Mutating a nanobody against a rhodanese domain-containing protein from Naegleria

Target, a Naegleria rhodanese domain-containing protein (possibly just one domain of it): MKIEFIEPEDLRYRIESNDQNFHIIDLRDYDYSVGYIRTPTEEQYHHITTEEFTTEVVKQLISENVLSSNSRVDFIFHCFYSQQRGPTAAMKMSNILKNLDDSNSDVESRIGVKVLRGGWGLWNTRFYNDEKVIVKLPDSEEEESTSDEDDDEY

Starting nanobody (VHH): QVQLVESGGGLVQAGGSLRLSCAASGSIFFILSMGWYRQAPGKQRELVATITHNGFKIYADSVKGRFTISRDNAKNTVYLQMNSLKPEDTAVYYCRHRIYQRRDAYDYWGQGTQVTVSS

Folding the sequences together gives this model.
């Protein structure tokens, strides 16, 4: 299993093609803001922090999304910039896949592990306000009327 | 402000069951995840279970198969069904919601509910 990057435009093409054979693993935590990547179905997007991304979670993702079919499935990792948390989690998944039960070696060959180049930051900049590929988080009365207070909480 | 209130704790014999509830109230904009943590005396707070806004469930190895997390989005409430309880499950259980607010995600915590499992 080799980790590779996927460019924003290539992932956008998969989304617009209604490709259901990929899953986004969004590892943002304190820096989760603005929105997230829109996927063809809600079940293709997972907000799972690095603390939560364990061997058992990997097995669960495989069981729910890979073992149910014969399709190749890509897991696409990102964080805010895809420089640390994203690549680290992708390497962890690759190592777990190499150590899976030998009786399921064909399952490993059907799993791709990729990192979204530039993470959420580049995605949001490249496709700013495009609701075809971005789910915006809802506004709040507090954000609208008292934004300075939230900034103080950082 | 967001307030989380846990309920359902108590004393139970080993092998028994309890169901925890946690209701969130206040200025709730978008809940990213809901979950449960626990802390035994002298130990660090540890994850028990989390459910994300799209329904993905995460369990600690020590509770998998015995505990079930669920939610009611209309009530902003998360539940933890705890079966086959062991004395090792004795702890204060804390509800946590991760909520997007003003361009950032924040963790909000309840005050905790005591679960005591006697042998």
């Amino acid at each position: 299993m080799k980790i590779e990057f996927i460019e924003p435009e290539d992932l956008r093409y998969r989304i617009e093609s209604n490709d259901q054979n990929f899953h986004i693993i969004d590892l943002r935590d304190y820096d989760y803001s603005v929105g997230y990547i829109r996927t063809p179905t809600e079940e293709q997007y997972h907000h799972i922090t690095t603390e939560e991304f364990t061997t058992e979670v990997v097995k669960q993702l495989i069981s729910e999304n890979v073992l149910s079919s014969n399709s190749r499935v890509d897991f696409i990792f990102h964080c805010f910039y895809s420089q640390q948390r994203g690549p680290t989690a992708a390497m962890k998944m690759s190592n777990i896949l190499k150590n899976l039960d030998d009786s399921n070696s064909d399952v490993e060959s059907r799993i791709g592990v990729k990192v979204l180049r530039g993470g959420w930051g580049l995605w949001n900049t490249r496709f700013y306000n495009d609701e075809k590929v971005i789910v915006k988080l809802p506004d709040s009365e507090e954000e609208e009327s008292t934004s300075d207070e939230d900034d103080d909480e950082y | 402000q967001v307030q989380l209130v846990e309920s359902g704790g108590g004393l139970v014999q080993a092998g028994g069951s309890l169901r925890l509830s946690c209701a969130a109230s206040g200025s709730i904009f978008f809940i990213l995840s809901m979950g449960w943590y626990r802390q035994a005396p002298g130990k660090q707070r540890e994850l028990v279970a989390t459910i994300t806004h799209n329904g993905f469930k995460i369990y600690a190895d020590s509770v998998k198969g015995r505990f079930t997390i669920s939610r009611d989005n209309a009530k902003n409430t998360v539940y933890l069904q705890m079966n086959s309880l062991k004395p090792e499950d004795t702890a204060v259980y804390y509800c946590r919601h991760r909520i997007y607010q003003r361009r950032d995600a924040y963790d909000y915590w309840g005050q905790g509910t005591q679960v005591t499992v006697s042998s």

The site on the target comprised strand residues Y45 to I48, helical residues E42, E52, E56, V57, Q60, L61 and E64, and loop residues D29, Y30, Y32 to V34, Y36, T49 and L137 to S140. It mixed aromatic and aliphatic side chains with many acidic ones. Every structure and outcome described here was computed, not measured. Numbering is sequential along each chain and follows no antibody scheme.

1. R103→D/D104→R, a charge swap in CDR3, was predicted to be helpful. The starting nanobody could not be placed on the target with confidence, whereas the mutant took up a pose with R104 against target Y30. D103 found no consistent partner. Arginine's flat guanidinium group suits an aromatic ring, but the mutations came together, so neither could take the credit alone. The double mutant became the current lead.

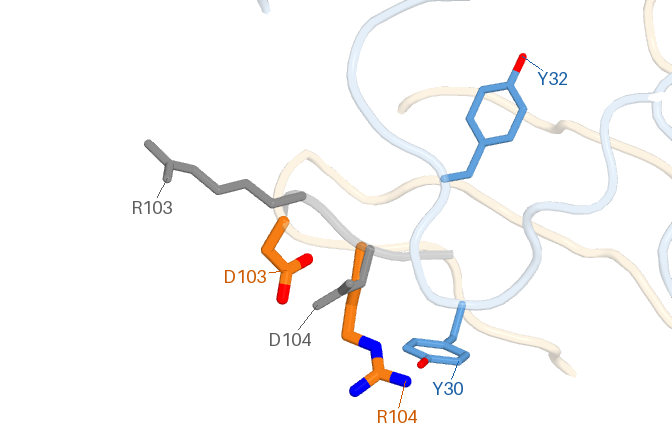
R103→D/D104→R near target Y30 and Y32, with the old binder laid onto the new pose, old side chains in gray, new ones in orange and target residues in blue. The close-ups each come from a single predicted structure, whose polar contacts are dashed; the discussion ignores those that don't recur across predictions.

2. F56→W in CDR2 was also predicted to be helpful, and it was carried forward. The phenylalanine had rested on target H46, I48 and L61. Tryptophan kept those contacts, reached target V57 and formed a hydrogen bond to target E64. The indole probably suited this spot because it offers both a broader hydrophobic face and an NH donor. Elsewhere, target E52 gained a hydrogen bond from binder Y37 and a salt bridge from binder R98.

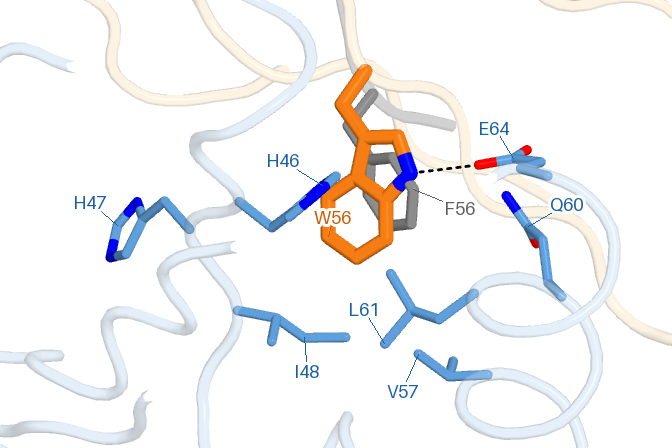
F56→W among target H46, H47, I48, V57, Q60, L61 and E64.

3. T52→Q in CDR2 was predicted to be harmful, leaving the current lead in place. Threonine had only grazed target H47, while glutamine hydrogen-bonded to its backbone, and binder Y100 gained a bond to the backbone of target V34. However, binder Y37 lost its bond to target E52, and binder W56 came away from target V57. The longer side chain may have made its new bond at the expense of the surrounding fit.

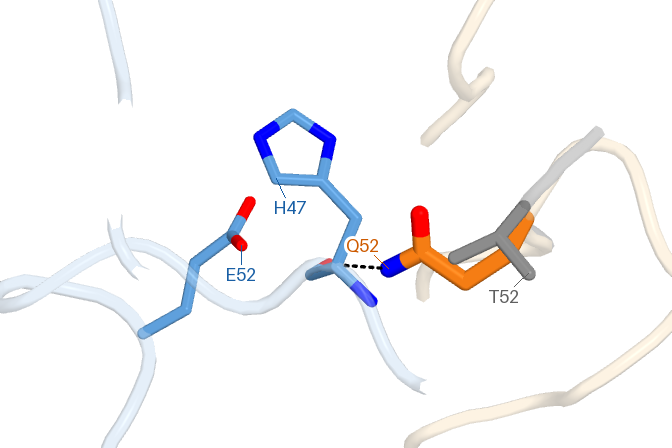
T52→Q beside target H47 and E52.

4. K57→H in CDR2 came out as harmful in the prediction and was dropped. Either residue bonded to target Q60 through its own backbone, so the local contact did not explain the difference. Binder Y100 again gained its bond to target V34, but binder Y37, W56 and I58 lost their respective contacts with target E52, V57 and I48, suggesting an indirect effect on the pose.

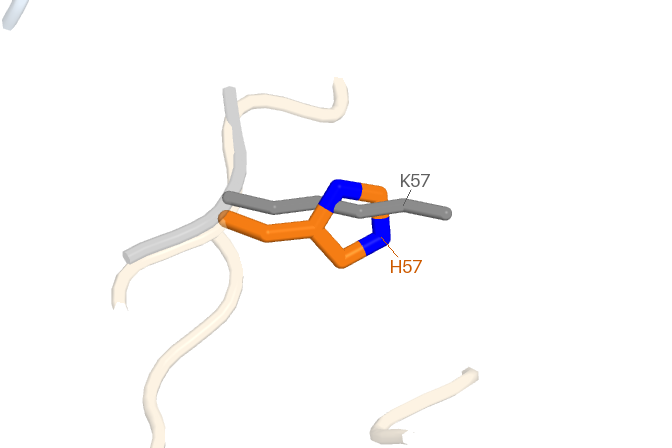
K57→H, with no target residue near enough to be drawn.

5. T52→E was predicted to be very harmful and was not kept. In place of threonine's light touch on target H47, it put a carboxylate near the target's own E52. The binder's Y37, W56 and I58 lost the same contacts as in step 4. Since the similarly sized glutamine had done less damage, charge repulsion probably added to a penalty for length.

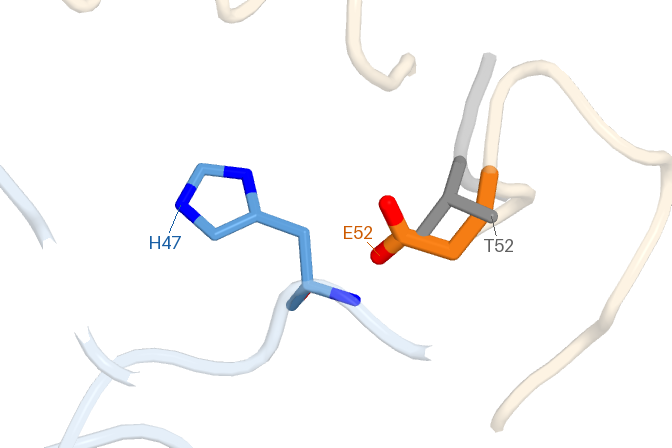
T52→E beside target H47.

6. N54→R in CDR2 was modelled as very harmful and was discarded. The asparagine had hydrogen-bonded to the backbone of target E42 and Y45, and with arginine no reliable pose emerged. A short amide can sit close to an exposed main chain, and a long, charged side chain probably could not reproduce that geometry, even on an acidic target.

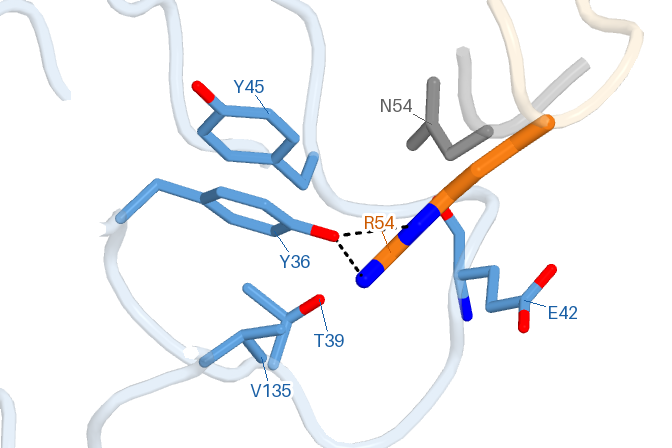
N54→R with target Y36, T39, E42, Y45 and V135.

7. For F30→W in CDR1, the predicted effect was very harmful, so F30 stayed. Both rings lay against target L137 and P138, and the larger one found no new partner. Meanwhile, binder Y37, W56 and I58 again lost their contacts with target E52, V57 and I48. The extra bulk may have shifted the nanobody, in contrast to the same substitution at position 56, where it had added contacts.

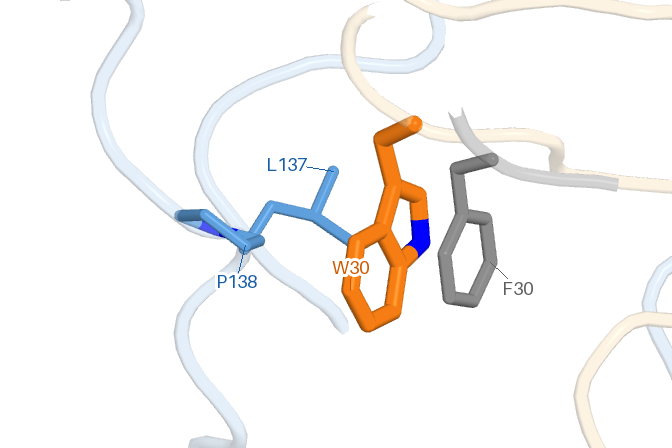
F30→W against target L137 and P138.

8. H53→Y in CDR2 was predicted to be very harmful and was set aside. Histidine had hydrogen-bonded to target Y32 while leaning on target Y36, but the mutant could not be positioned with any confidence. An aromatic ring alone was apparently insufficient, perhaps because tyrosine is longer and holds its polar group elsewhere.

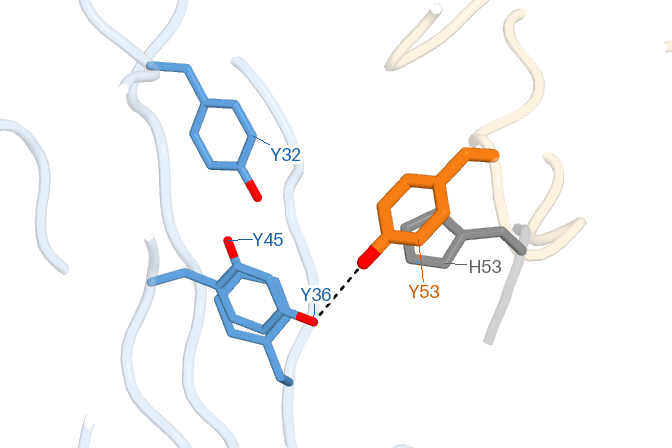
H53→Y near target Y32, Y36 and Y45.

9. H53→T was likewise very harmful by prediction, and the current lead kept its histidine. The pose in which H53 met target Y32 and Y36 gave way to no dependable arrangement. With both a larger aromatic and a smaller polar residue failing, the position seemed to need histidine's particular combination of a compact ring and polar atoms.

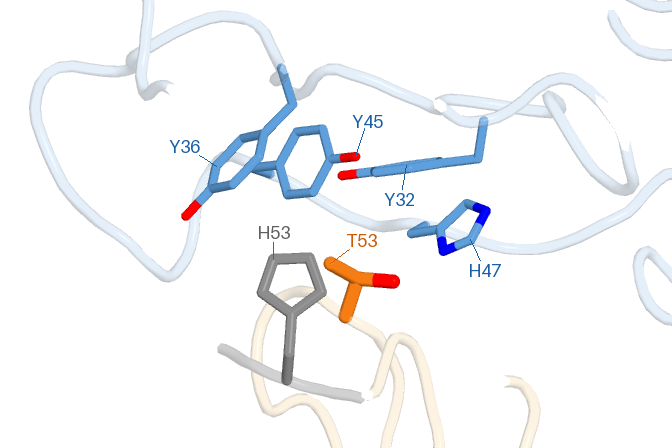
H53→T laid onto the earlier design's pose, with target Y32, Y36, Y45 and H47.

10. Y100→Q in CDR3 was predicted to be harmful and went no further. The tyrosine had lain across target Y32, S33 and L137, whereas glutamine held on to L137 only. A new hydrogen bond from the backbone of binder D103 to target S33 did not make up the difference. The ring's likely contribution was a broad surface spanning both target loops.

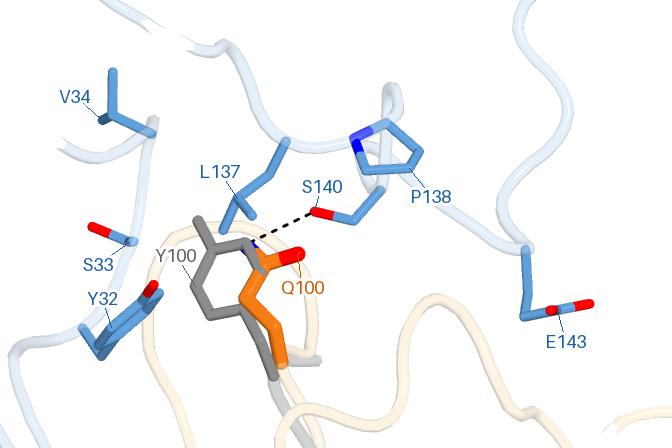
Y100→Q with target Y32, S33, V34, L137, P138, S140 and E143.

11. F29→A in CDR1 was predicted to be very helpful and joined the current lead. Phenylalanine had sat on target P138 and D139, while alanine sat on D139 and S140. Binder Y100 now also packed against target V34 and D139 and bonded to the V34 backbone, although binder R104 and A105 stopped packing against target Y30. Removing a bulky ring beside this partly polar loop may have let the neighbouring CDR3 settle more closely.

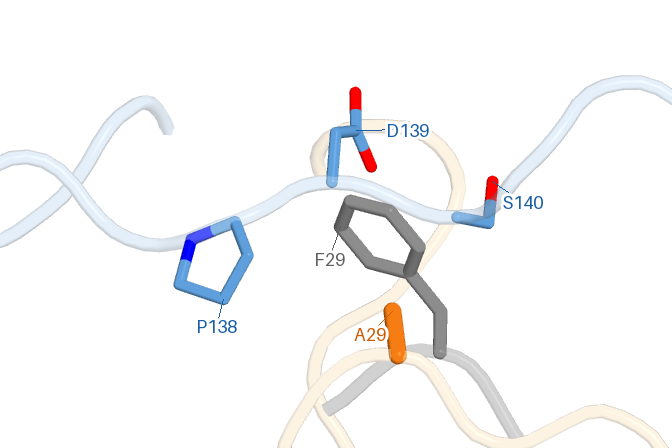
F29→A beside target P138, D139 and S140.

12. Q101→T/D103→V in CDR3 was computed to be very harmful, and neither mutation was kept. Q101 had merely brushed target D139 and S140, and threonine made no lasting contact. D103, despite the nearby negative charge of target D139, had by now formed hydrogen bonds to target S33, to the target V34 backbone and, through its own backbone, to D139. Valine only skimmed S33. Binder R102 gained contact with target S140, but binder A29, Y37 and Y100 lost theirs with target D139, E52 and Y32, respectively. Losing the aspartate's bonds was a plausible cause, though neither mutation was tested alone.

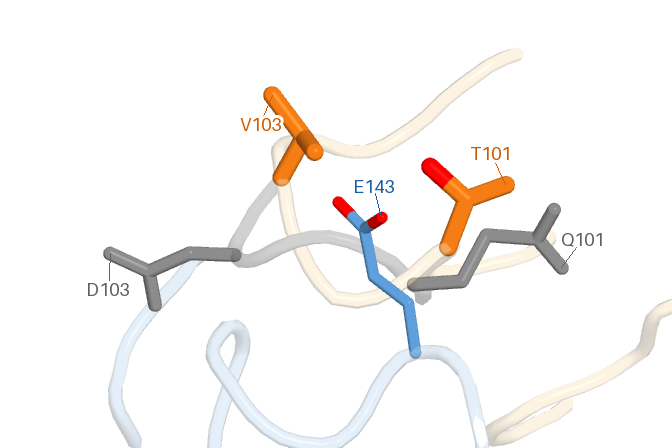
Q101→T/D103→V near target E143, with the old binder laid onto the new pose.

13. R104→G in CDR3 was predicted to be very harmful, so the arginine remained. Both residues made only glancing contact with target Y30 and Y32, which did not account for so large an effect. Farther away, binder A29 lost its packing against target D139, as did binder Y100 against V34 and D139. Glycine's flexibility may have loosened CDR3, and the lost positive charge may also have mattered on this acidic surface.

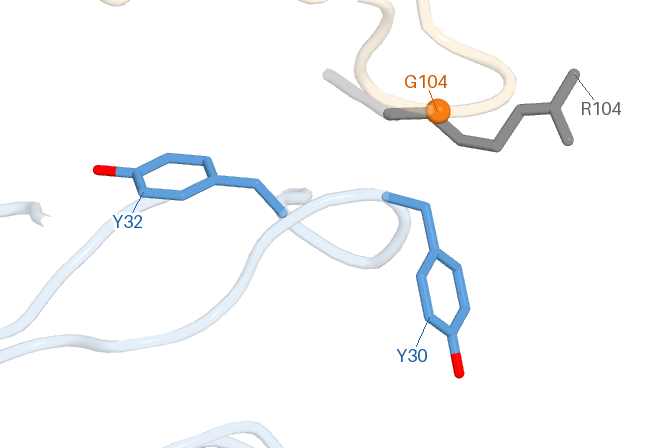
R104→G near target Y30 and Y32.

14. Y100→F was predicted to be harmless, coming out about level with the current lead, which kept its tyrosine. Phenylalanine gave up the hydrogen bond to the target V34 backbone, but still packed against target Y32, S33, V34, L137 and D139, and added P138. Together with step 10, this suggested that the ring mattered more than the hydroxyl.

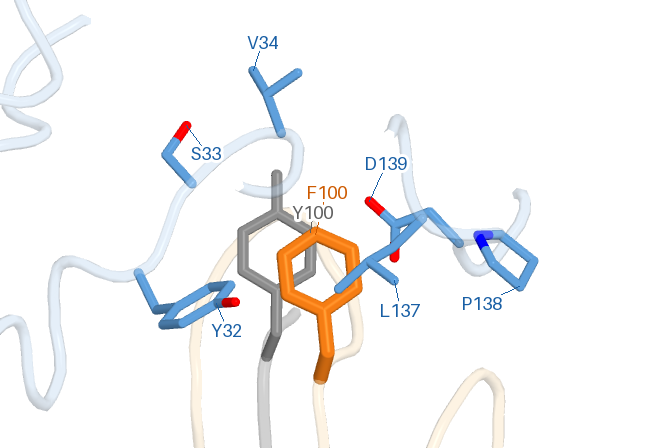
Y100→F among target Y32, S33, V34, L137, P138 and D139.

15. R98→L in CDR3 was very harmful in the prediction and was rejected. The arginine had formed a salt bridge with target E52, and with leucine the nanobody had no trustworthy pose. Leucine offers a carboxylate neither charge nor side-chain hydrogen bonds, so the salt bridge was probably an anchor.

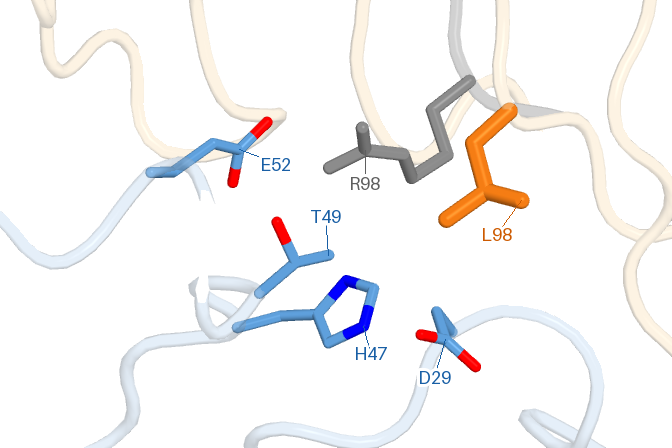
R98→L with target D29, H47, T49 and E52.

The best design overall came from step 11 and carried F29→A/F56→W/R103→D/D104→R. It was predicted to be far better than the start and had a confidently modelled interface.

Final nanobody: QVQLVESGGGLVQAGGSLRLSCAASGSIAFILSMGWYRQAPGKQRELVATITHNGWKIYADSVKGRFTISRDNAKNTVYLQMNSLKPEDTAVYYCRHRIYQRDRAYDYWGQGTQVTVSS

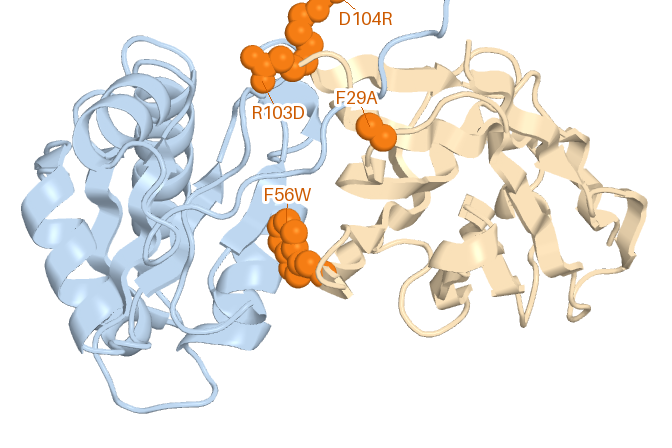
The whole final complex, with the target in pale blue, the binder in pale orange and the side chains that differ from the start as orange spheres.

The predictions favored positive charge and hydrogen-bond donors around target E52, supplied by binder R96, R98 and Y37, though only R98 was tested. In CDR2, they favored tryptophan at 56 to cover the target's H46, I48, V57 and L61 patch and bond to E64, histidine at 53 against target Y36, and a short amide at 54 for the target backbone. Along the target's 32–34 and 137–140 loops, they favored a small residue at binder position 29, phenylalanine at 30 and either tyrosine or phenylalanine at 100. Binder D103 and R104 were also preferred, although D103 was never changed alone.

The predictions argued against longer side chains at binder position 52, especially an acidic one, and against extra bulk at 29, 30 or 54. They also disfavored tyrosine or threonine at 53, histidine at 57, glycine at 104, and removing either the charge at 98 or the ring at 100.